# Mutating a nanobody against FeoC, step by step

The target was FeoC, a probable [Fe-S]-dependent transcriptional repressor from Gammaproteobacteria.

Target sequence: MASLIQVRDLLALRGRMEAAQISQTLNTPQPMINAMLQQLESMGKAVRIQEEPDGCLSGSCKSCPEGKACLREWWALR

Starting nanobody, numbered sequentially: QVQLVESGGGLVQAGGSLRLSCAASGFTISGYLMAWFRRAPGKEREFVAAIAHGGGSTFYTDSVKGRFTISRDHAKNTVSLQMNSLRPEDTAVYYCAALSLDPDTDTMMIYWGQGTRVTVSA

A model of the two together, with the target as the first chain:
Amino acid sequence: MASLIQVRDLLALRGRMEAAQISQTLNTPQPMINAMLQQLESMGKAVRIQEEPDGCLSGSCKSCPEGKACLREWWALR
Amino acid sequence: QVQLVESGGGLVQAGGSLRLSCAASGFTISGYLMAWFRRAPGKEREFVAAIAHGGGSTFYTDSVKGRFTISRDHAKNTVSLQMNSLRPEDTAVYYCAALSLDPDTDTMMIYWGQGTRVTVSA
């Protein structure tokens, strides 16, 4: 069973990850990972980062559909 | 002294409903990720539902989504699991859990209840 410490430690090792990547790495259902990530965020231990895919920082991105938000949500330690 | 006490388990026919309750003492639930897990006969314990500290966001395993509702009552310091449209595969011992990190040592704090048995007959 994955724990808050395992999620925290995985982020420390990898830098930042999507929730699905954490779920696969820890072999833990994504809803449980999402719950643990939100708990860590509420404690100030983790932060969500929304970025456009493939290095899109502040403008249009070729991989994004026109007129839609195409942000990836990453998690990292704060 | 920290304690979690589950109640509300029992025998119910498929399609029926039960409401589980978990009373916490020795700590306030508002600082914890409150969760329900279950252990079916011959299987490992699995995640069922959680309600996060702050904001009250809820999370469910796919097999119970739309049928189960987790909630908390800060005044009574309890967390509840409303289980509707019960199926035989929901038969398990249900455990309440509280999860957080110790801010001084950054180590896991986890409290478990003793469990309450739910049996769903066909």
């Amino acid at each position: 069973m994955a724990s808050l410490i395992q999620v925290r430690d995985l982020l420390a090792l990898r830098g930042r990850m999507e929730a699905a990547q954490i779920s696969q790495t820890l072999n833990t259902p994504q809803p449980m990972i999402n719950a643990m990530l939100q708990q860590l965020e509420s404690m100030g231990k983790a932060v969500r980062i929304q970025e456009e895919p493939d290095g899109c920082l502040s403008g249009s991105c070729k991989s994004c559909p026109e007129g839609k938000a195409c942000l990836r949500e990453w998690w990292a330690l704060r | 002294q920290v304690q979690l006490v589950e109640s509300g388990g029992g025998l119910v026919q498929a399609g029926g409903s039960l409401r589980l309750s978990c009373a916490a003492s020795g700590f306030t639930i508002s600082g914890y990720l409150m969760a329900w897990f279950r252990r079916a006969p011959g299987k490992e314990r699995e995640f069922v539902a959680a309600i996060a500290h702050g904001g009250g966001s809820t999370f469910y395993t796919d097999s119970v989504k739309g049928r189960f509702t987790i909630s908390r009552d800060h005044a009574k310091n309890t967390v509840s699991l409303q289980m509707n449209s019960l199926r035989p595969e929901d038969t398990a011992v249900y455990y309440c859990a509280a999860l957080s990190l110790d801010p001084d040592t950054d180590t896991m704090m986890i409290y478990w209840g003793q469990g309450t048995r739910v049996t769903v007959s066909a």

All structures and binding effects were predicted by computation, and none was measured.

## Step 1: L33W

The predicted effect of L33W was far weaker binding than the starting design showed. In CDR1, L33 had rested against target A35, M36 and Q39, with a backbone hydrogen bond to Q39. Tryptophan left no reliable binding pose, perhaps because its double ring could not fit against this helix.

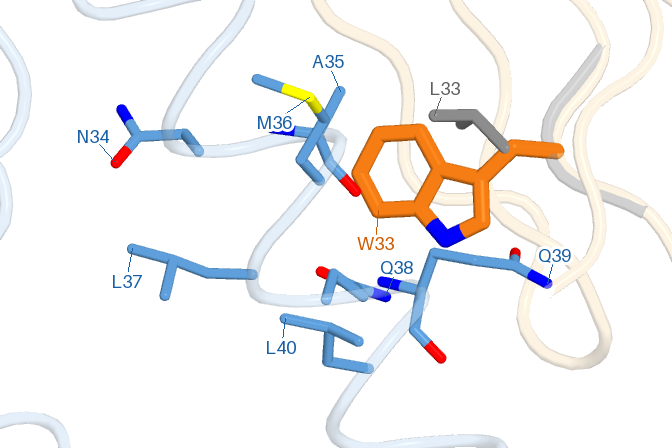
L33W overlaid on the earlier pose near target A35, M36 and Q39, with the old side chain gray, the new one orange and target residues blue. Here and below, any dashes link polar atoms that lie close in one sampled model; the text goes by what most predictions agree on, which may be fewer bonds.

## Step 2: F59I

There was reason to expect that F59I made binding much weaker. The CDR2 phenylalanine had covered target N34, A35 and Q38, and with isoleucine the nanobody could not be placed confidently. A branched side chain was probably a poor substitute for the flat ring. The start remained the running best.

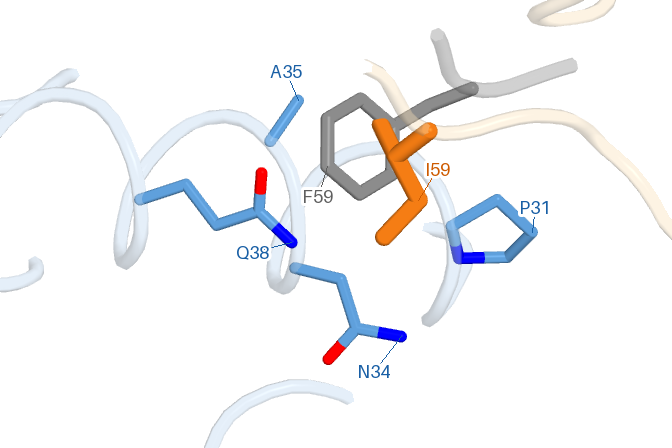
F59I beside target P31, N34, A35 and Q38.

## Step 3: H53S

The computed consequence of H53S was strengthened binding. In CDR2, histidine had leaned on target S42 and made a backbone hydrogen bond to Q39. Serine kept that bond and added hydrogen bonds to both residues, apparently outweighing the loss of the bond between binder S57 and target Q38. H53S was carried forward.

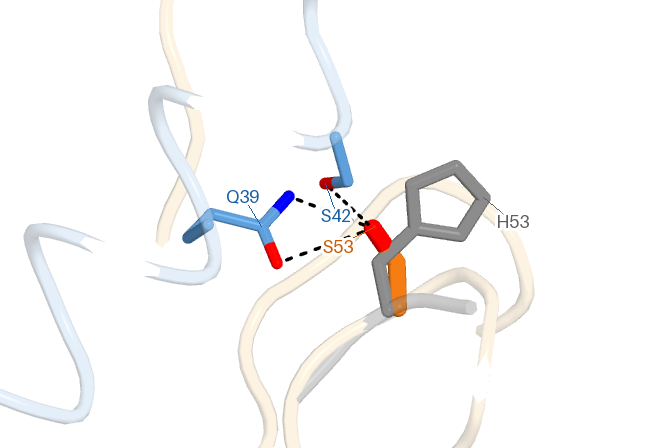
H53S with target Q39 and S42.

## Step 4: G31Y/S100W

The binder carrying G31Y/S100W was predicted to fall far short of the running best. Y31 in CDR1 kept the backbone hydrogen bond to target Q39, and W100 in CDR3 settled against target M43, which serine had only grazed. However, binder L33 lost its backbone bond to target Q39, and binder D106 its salt bridge to target K45. Neither mutation could be blamed alone.

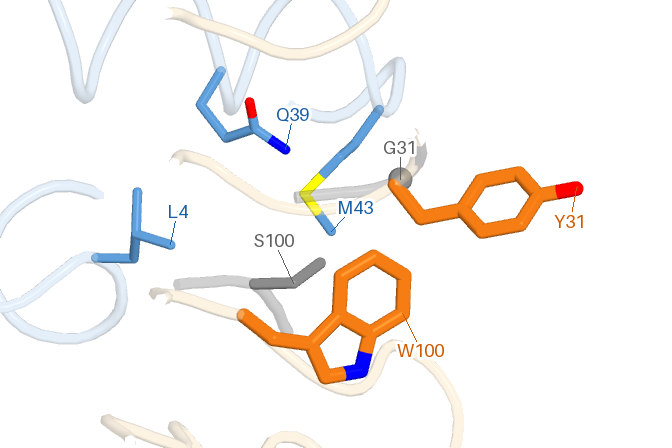
G31Y/S100W near target L4, Q39 and M43.

## Step 5: F59D

Introducing F59D sharply decreased predicted affinity. The ring's contacts with target N34, A35 and Q38 gave way to an uncertain pose. As with isoleucine, the likely problem was the missing aromatic surface, here perhaps compounded by a charge at the interface.

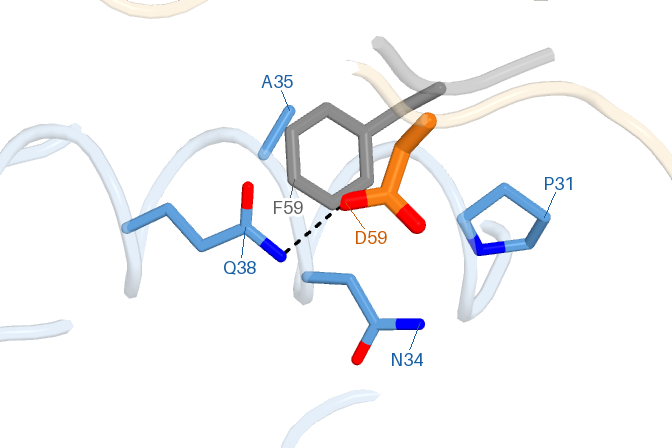
F59D alongside target P31, N34, A35 and Q38.

## Step 6: Y32M/S100L

The modelled grip of the Y32M/S100L variant loosened greatly. Binder position 32 in CDR1 still only brushed target Q39, while L100 retained just a marginal contact with target L4. The same two bonds were lost as in step 4, with no firm new contact in return.

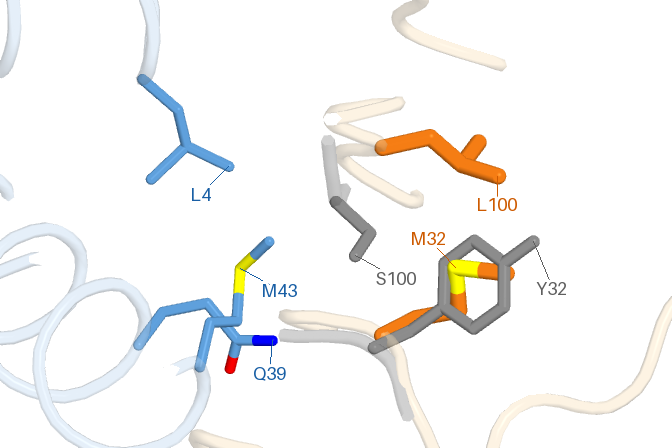
Y32M/S100L with target L4, Q39 and M43.

## Step 7: A52V/M109I

With A52V/M109I, predicted target engagement improved on the running best. In CDR2, alanine had reached only target Q38, whereas valine also met A35 and Q39. Position 109 in CDR3 made no lasting contact before or after.

Binder S57 regained its bond to target Q38, although binder G31 and L33 lost their backbone bonds to target Q39, and binder M108 lost contact with target I5. Better filling by valine was a plausible cause of the gain, but it was not tested alone. Both mutations were carried forward.

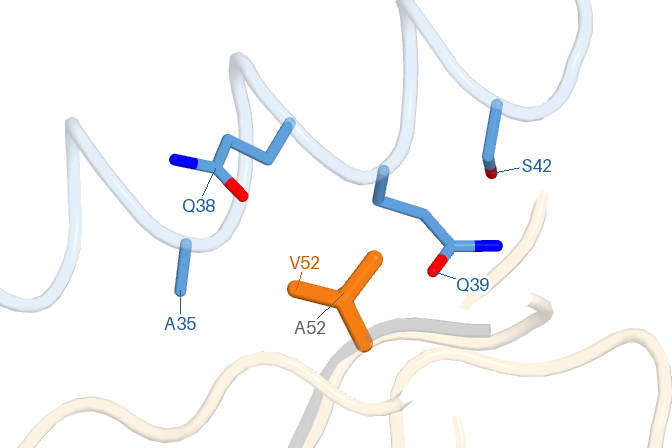
A52V beside target A35, Q38, Q39 and S42.

## Step 8: L33E

L33E was expected to make binding far weaker. Leucine's packing against target A35, M36 and Q39 was replaced by no dependable pose. Burying a carboxylate without a positive partner is costly, which probably made glutamate a poor match for this largely nonpolar patch.

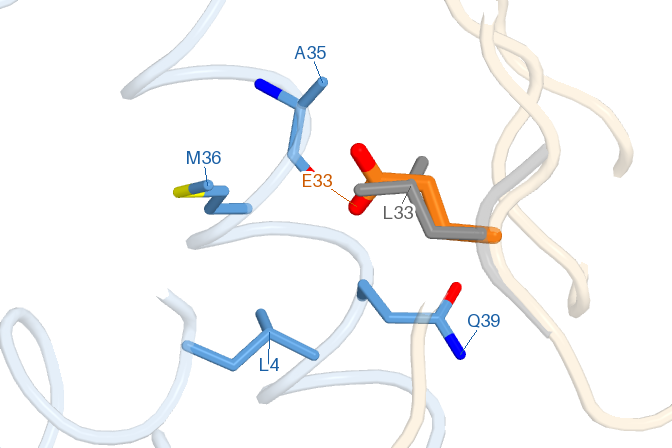
L33E near target L4, A35, M36 and Q39.

## Step 9: L101M

The predicted consequence of L101M was roughly preserved binding. The CDR3 leucine had touched target L4, I5 and M43, and methionine kept the last two. This hydrophobic patch seemed to accept another nonpolar side chain of similar size, but the running best retained leucine.

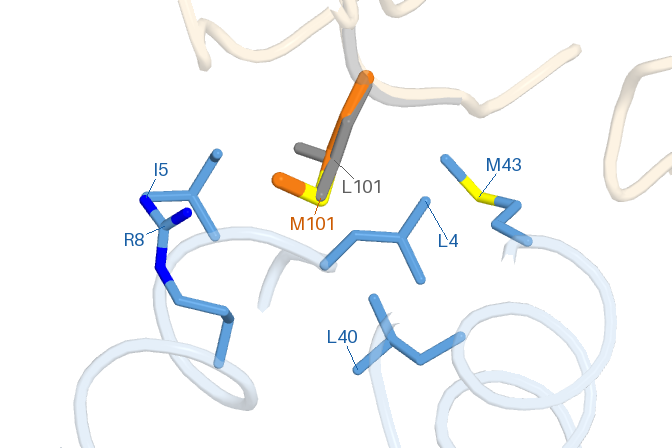
L101M among target L4, I5, R8, L40 and M43.

## Step 10: Y32W

The binder carrying Y32W underperformed the running best in predicted binding. Either ring only skimmed target Q39. Elsewhere, binder G31 regained its bond to target Q39 and binder M108 its contact with target I5, while binder D106 lost its bridge to target K45. These mixed changes did not clearly explain the decline.

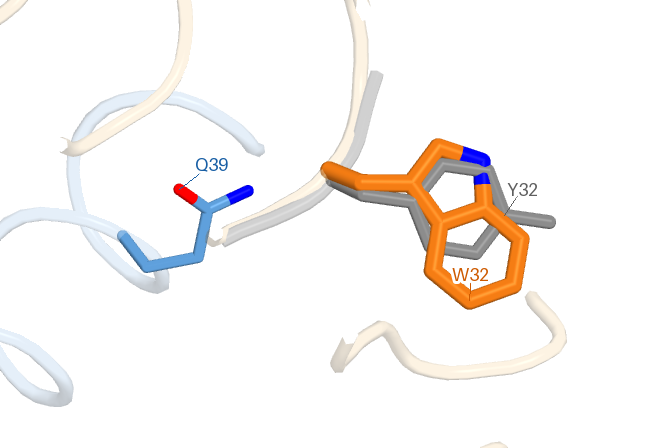
Y32W next to target Q39.

## Step 11: L33A

Introducing L33A greatly decreased computed affinity, and no convincing pose emerged. Alanine is nonpolar, but its single methyl group was probably too short to replace leucine against target A35, M36 and Q39.

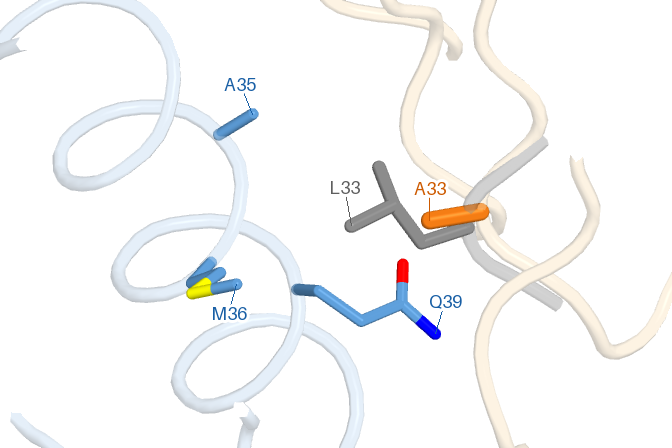
L33A with target A35, M36 and Q39.

## Step 12: Y32I/L101H

The predicted grip of the Y32I/L101H variant loosened. Binder I32 stayed at the fringe of target Q39, and binder H101 kept target I5 and M43 but lost L4. The surrounding contacts shifted as in step 10, with binder M108 also gaining target L4. Either a polar ring on a hydrophobic patch or the removal of tyrosine could have been responsible.

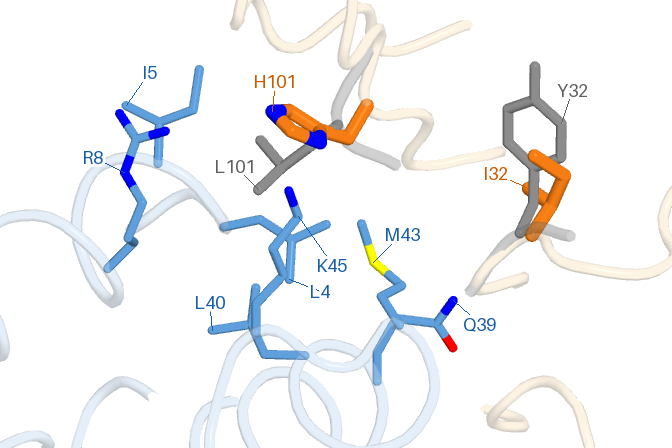
Y32I/L101H near target L4, I5, Q39 and M43.

## Step 13: S100E

The modelled effect of S100E was greatly reduced engagement. Serine had lightly touched target L4 and M43, whereas glutamate found no stable partner. Binder M108 gained target L4, and binder D106 lost its bridge to target K45. A negative charge may have been unwelcome beside this hydrophobic surface.

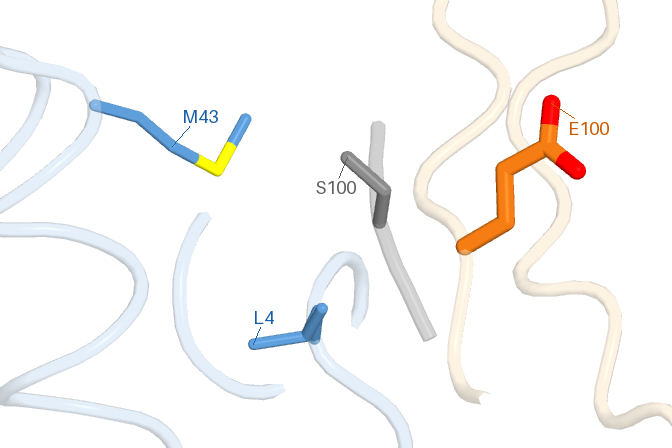
S100E with target L4 and M43.

## Step 14: I110E

The predictions gave reason to expect stronger binding from I110E. Neither side chain at this CDR3 position held a steady contact with the target, so the contacts did not explain the gain. I110E joined H53S and A52V/M109I in the running best.

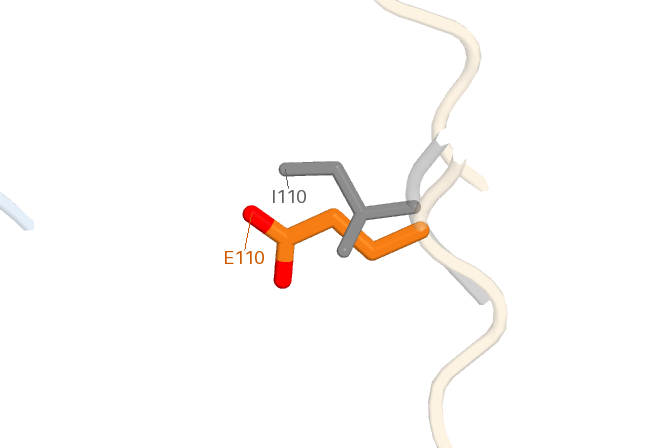
I110E, with no target residue close enough to be drawn.

## Step 15: L33Y

The computed consequence of L33Y was severely weakened binding. Tyrosine still lay against target A35, M36 and Q39, so reaching the same neighbours was not enough. Together with the tryptophan, glutamate and alanine variants, this suggested a need for leucine's shape as well as its nonpolar character.

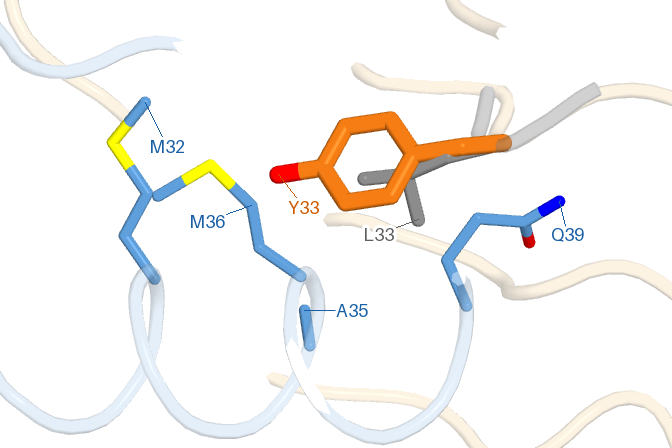
L33Y beside target M32, A35, M36 and Q39.

## Step 16: D106G

The binder carrying D106G roughly matched the running best in predicted binding and was not retained. The CDR3 aspartate's salt bridges to target R8 and K45 gave way to a backbone hydrogen bond to R8. The bridges thus seemed dispensable, which cautioned against blaming earlier declines on the lost K45 bridge alone.

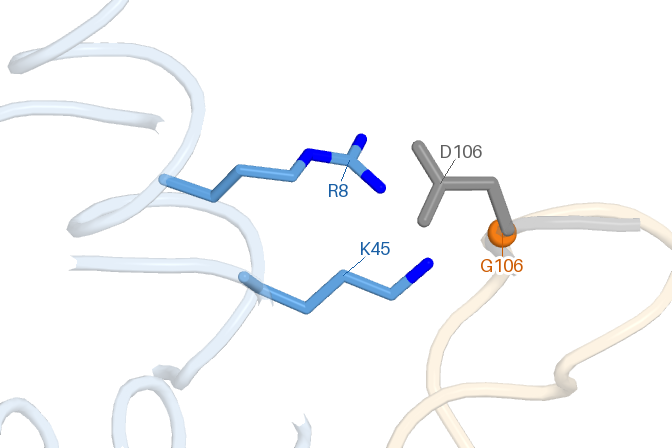
D106G with target R8 and K45.

## Step 17: P103Y

Introducing P103Y left predicted affinity essentially unchanged. The CDR3 proline had made no persistent contact, while tyrosine lay against target K45. Touching a flexible lysine in a loop may have been worth little, and proline stayed.

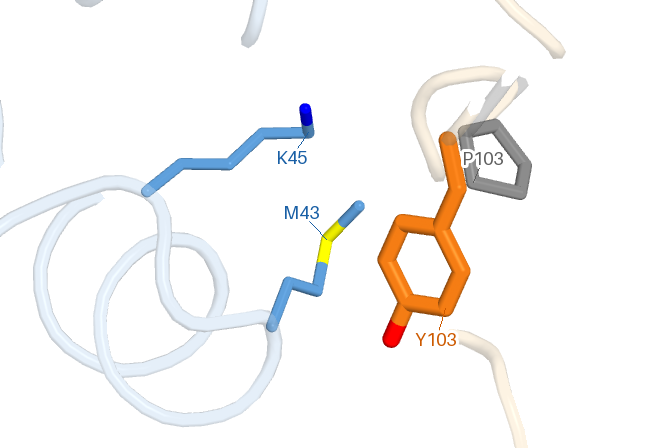
P103Y near target M43 and K45.

## Step 18: S100Y/L101I

The modelled grip of the S100Y/L101I variant neither tightened nor loosened appreciably. Y100 pressed against target M43, while I101 kept target L4 and I5 and exchanged M43 for K45. Binder G31 recovered its backbone bond to target Q39. A large residue could therefore fit at position 100, at least beside isoleucine. The pair was not carried forward.

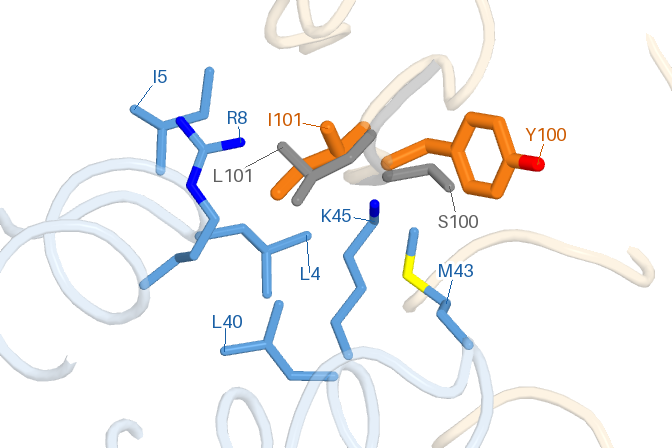
S100Y/L101I among target L4, I5, M43 and K45.

## Step 19: P103E

With P103E, predicted engagement was comparable to that of the running best, which stayed unchanged. Glutamate touched target K45 and formed a salt bridge with it, while binder D106 lost its own bridge to that lysine. One acidic partner appeared simply to replace another.

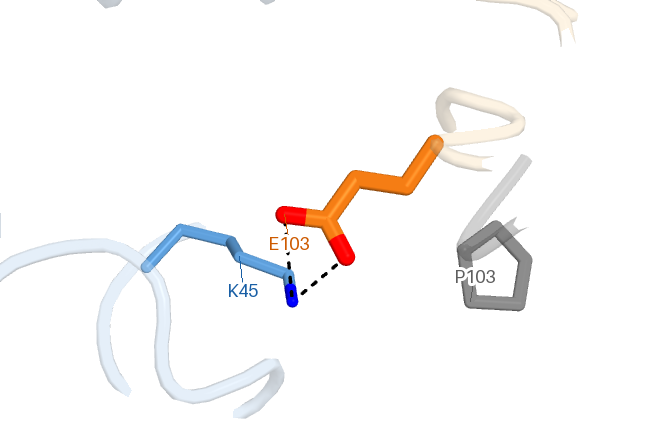
P103E next to target K45.

## The resulting design: A52V/H53S/M109I/I110E

The best design overall carried A52V/H53S/M109I/I110E. It ranked far above the start in predicted binding, with a confidently modelled interface.

Final sequence: QVQLVESGGGLVQAGGSLRLSCAASGFTISGYLMAWFRRAPGKEREFVAAIVSGGGSTFYTDSVKGRFTISRDHAKNTVSLQMNSLRPEDTAVYYCAALSLDPDTDTMIEYWGQGTRVTVSA

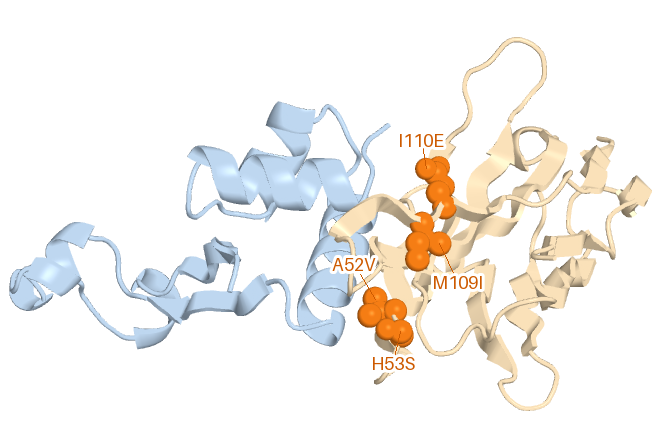
The whole final complex, with the target pale blue, the binder pale orange and the side chains that differ from the start as orange spheres.

## What FeoC wanted from a binder

The predictions favored a close fit along the target helix bearing A35, Q38 and Q39. On the binder, that meant leucine at 33, an aromatic phenylalanine at 59 and a small, hydrogen-bonding serine at 53. Valine at 52 was favored together with I109, and glutamate at 110 helped without an evident contact. Framework residues F37, R45 and F47 between them covered target M1, P31 and M32, but were never varied.

At binder position 101, leucine or methionine suited the hydrophobic patch around target I5 and M43. New contacts with target K45 brought no predicted gain, and the binder's D106 salt bridges were replaceable.

The predictions argued against enlarging, shrinking or charging binder L33, removing the ring at 59, or placing glutamate at 100. They also favored keeping binder Y32, since every variant that replaced it fared worse, although only Y32W tested that position alone.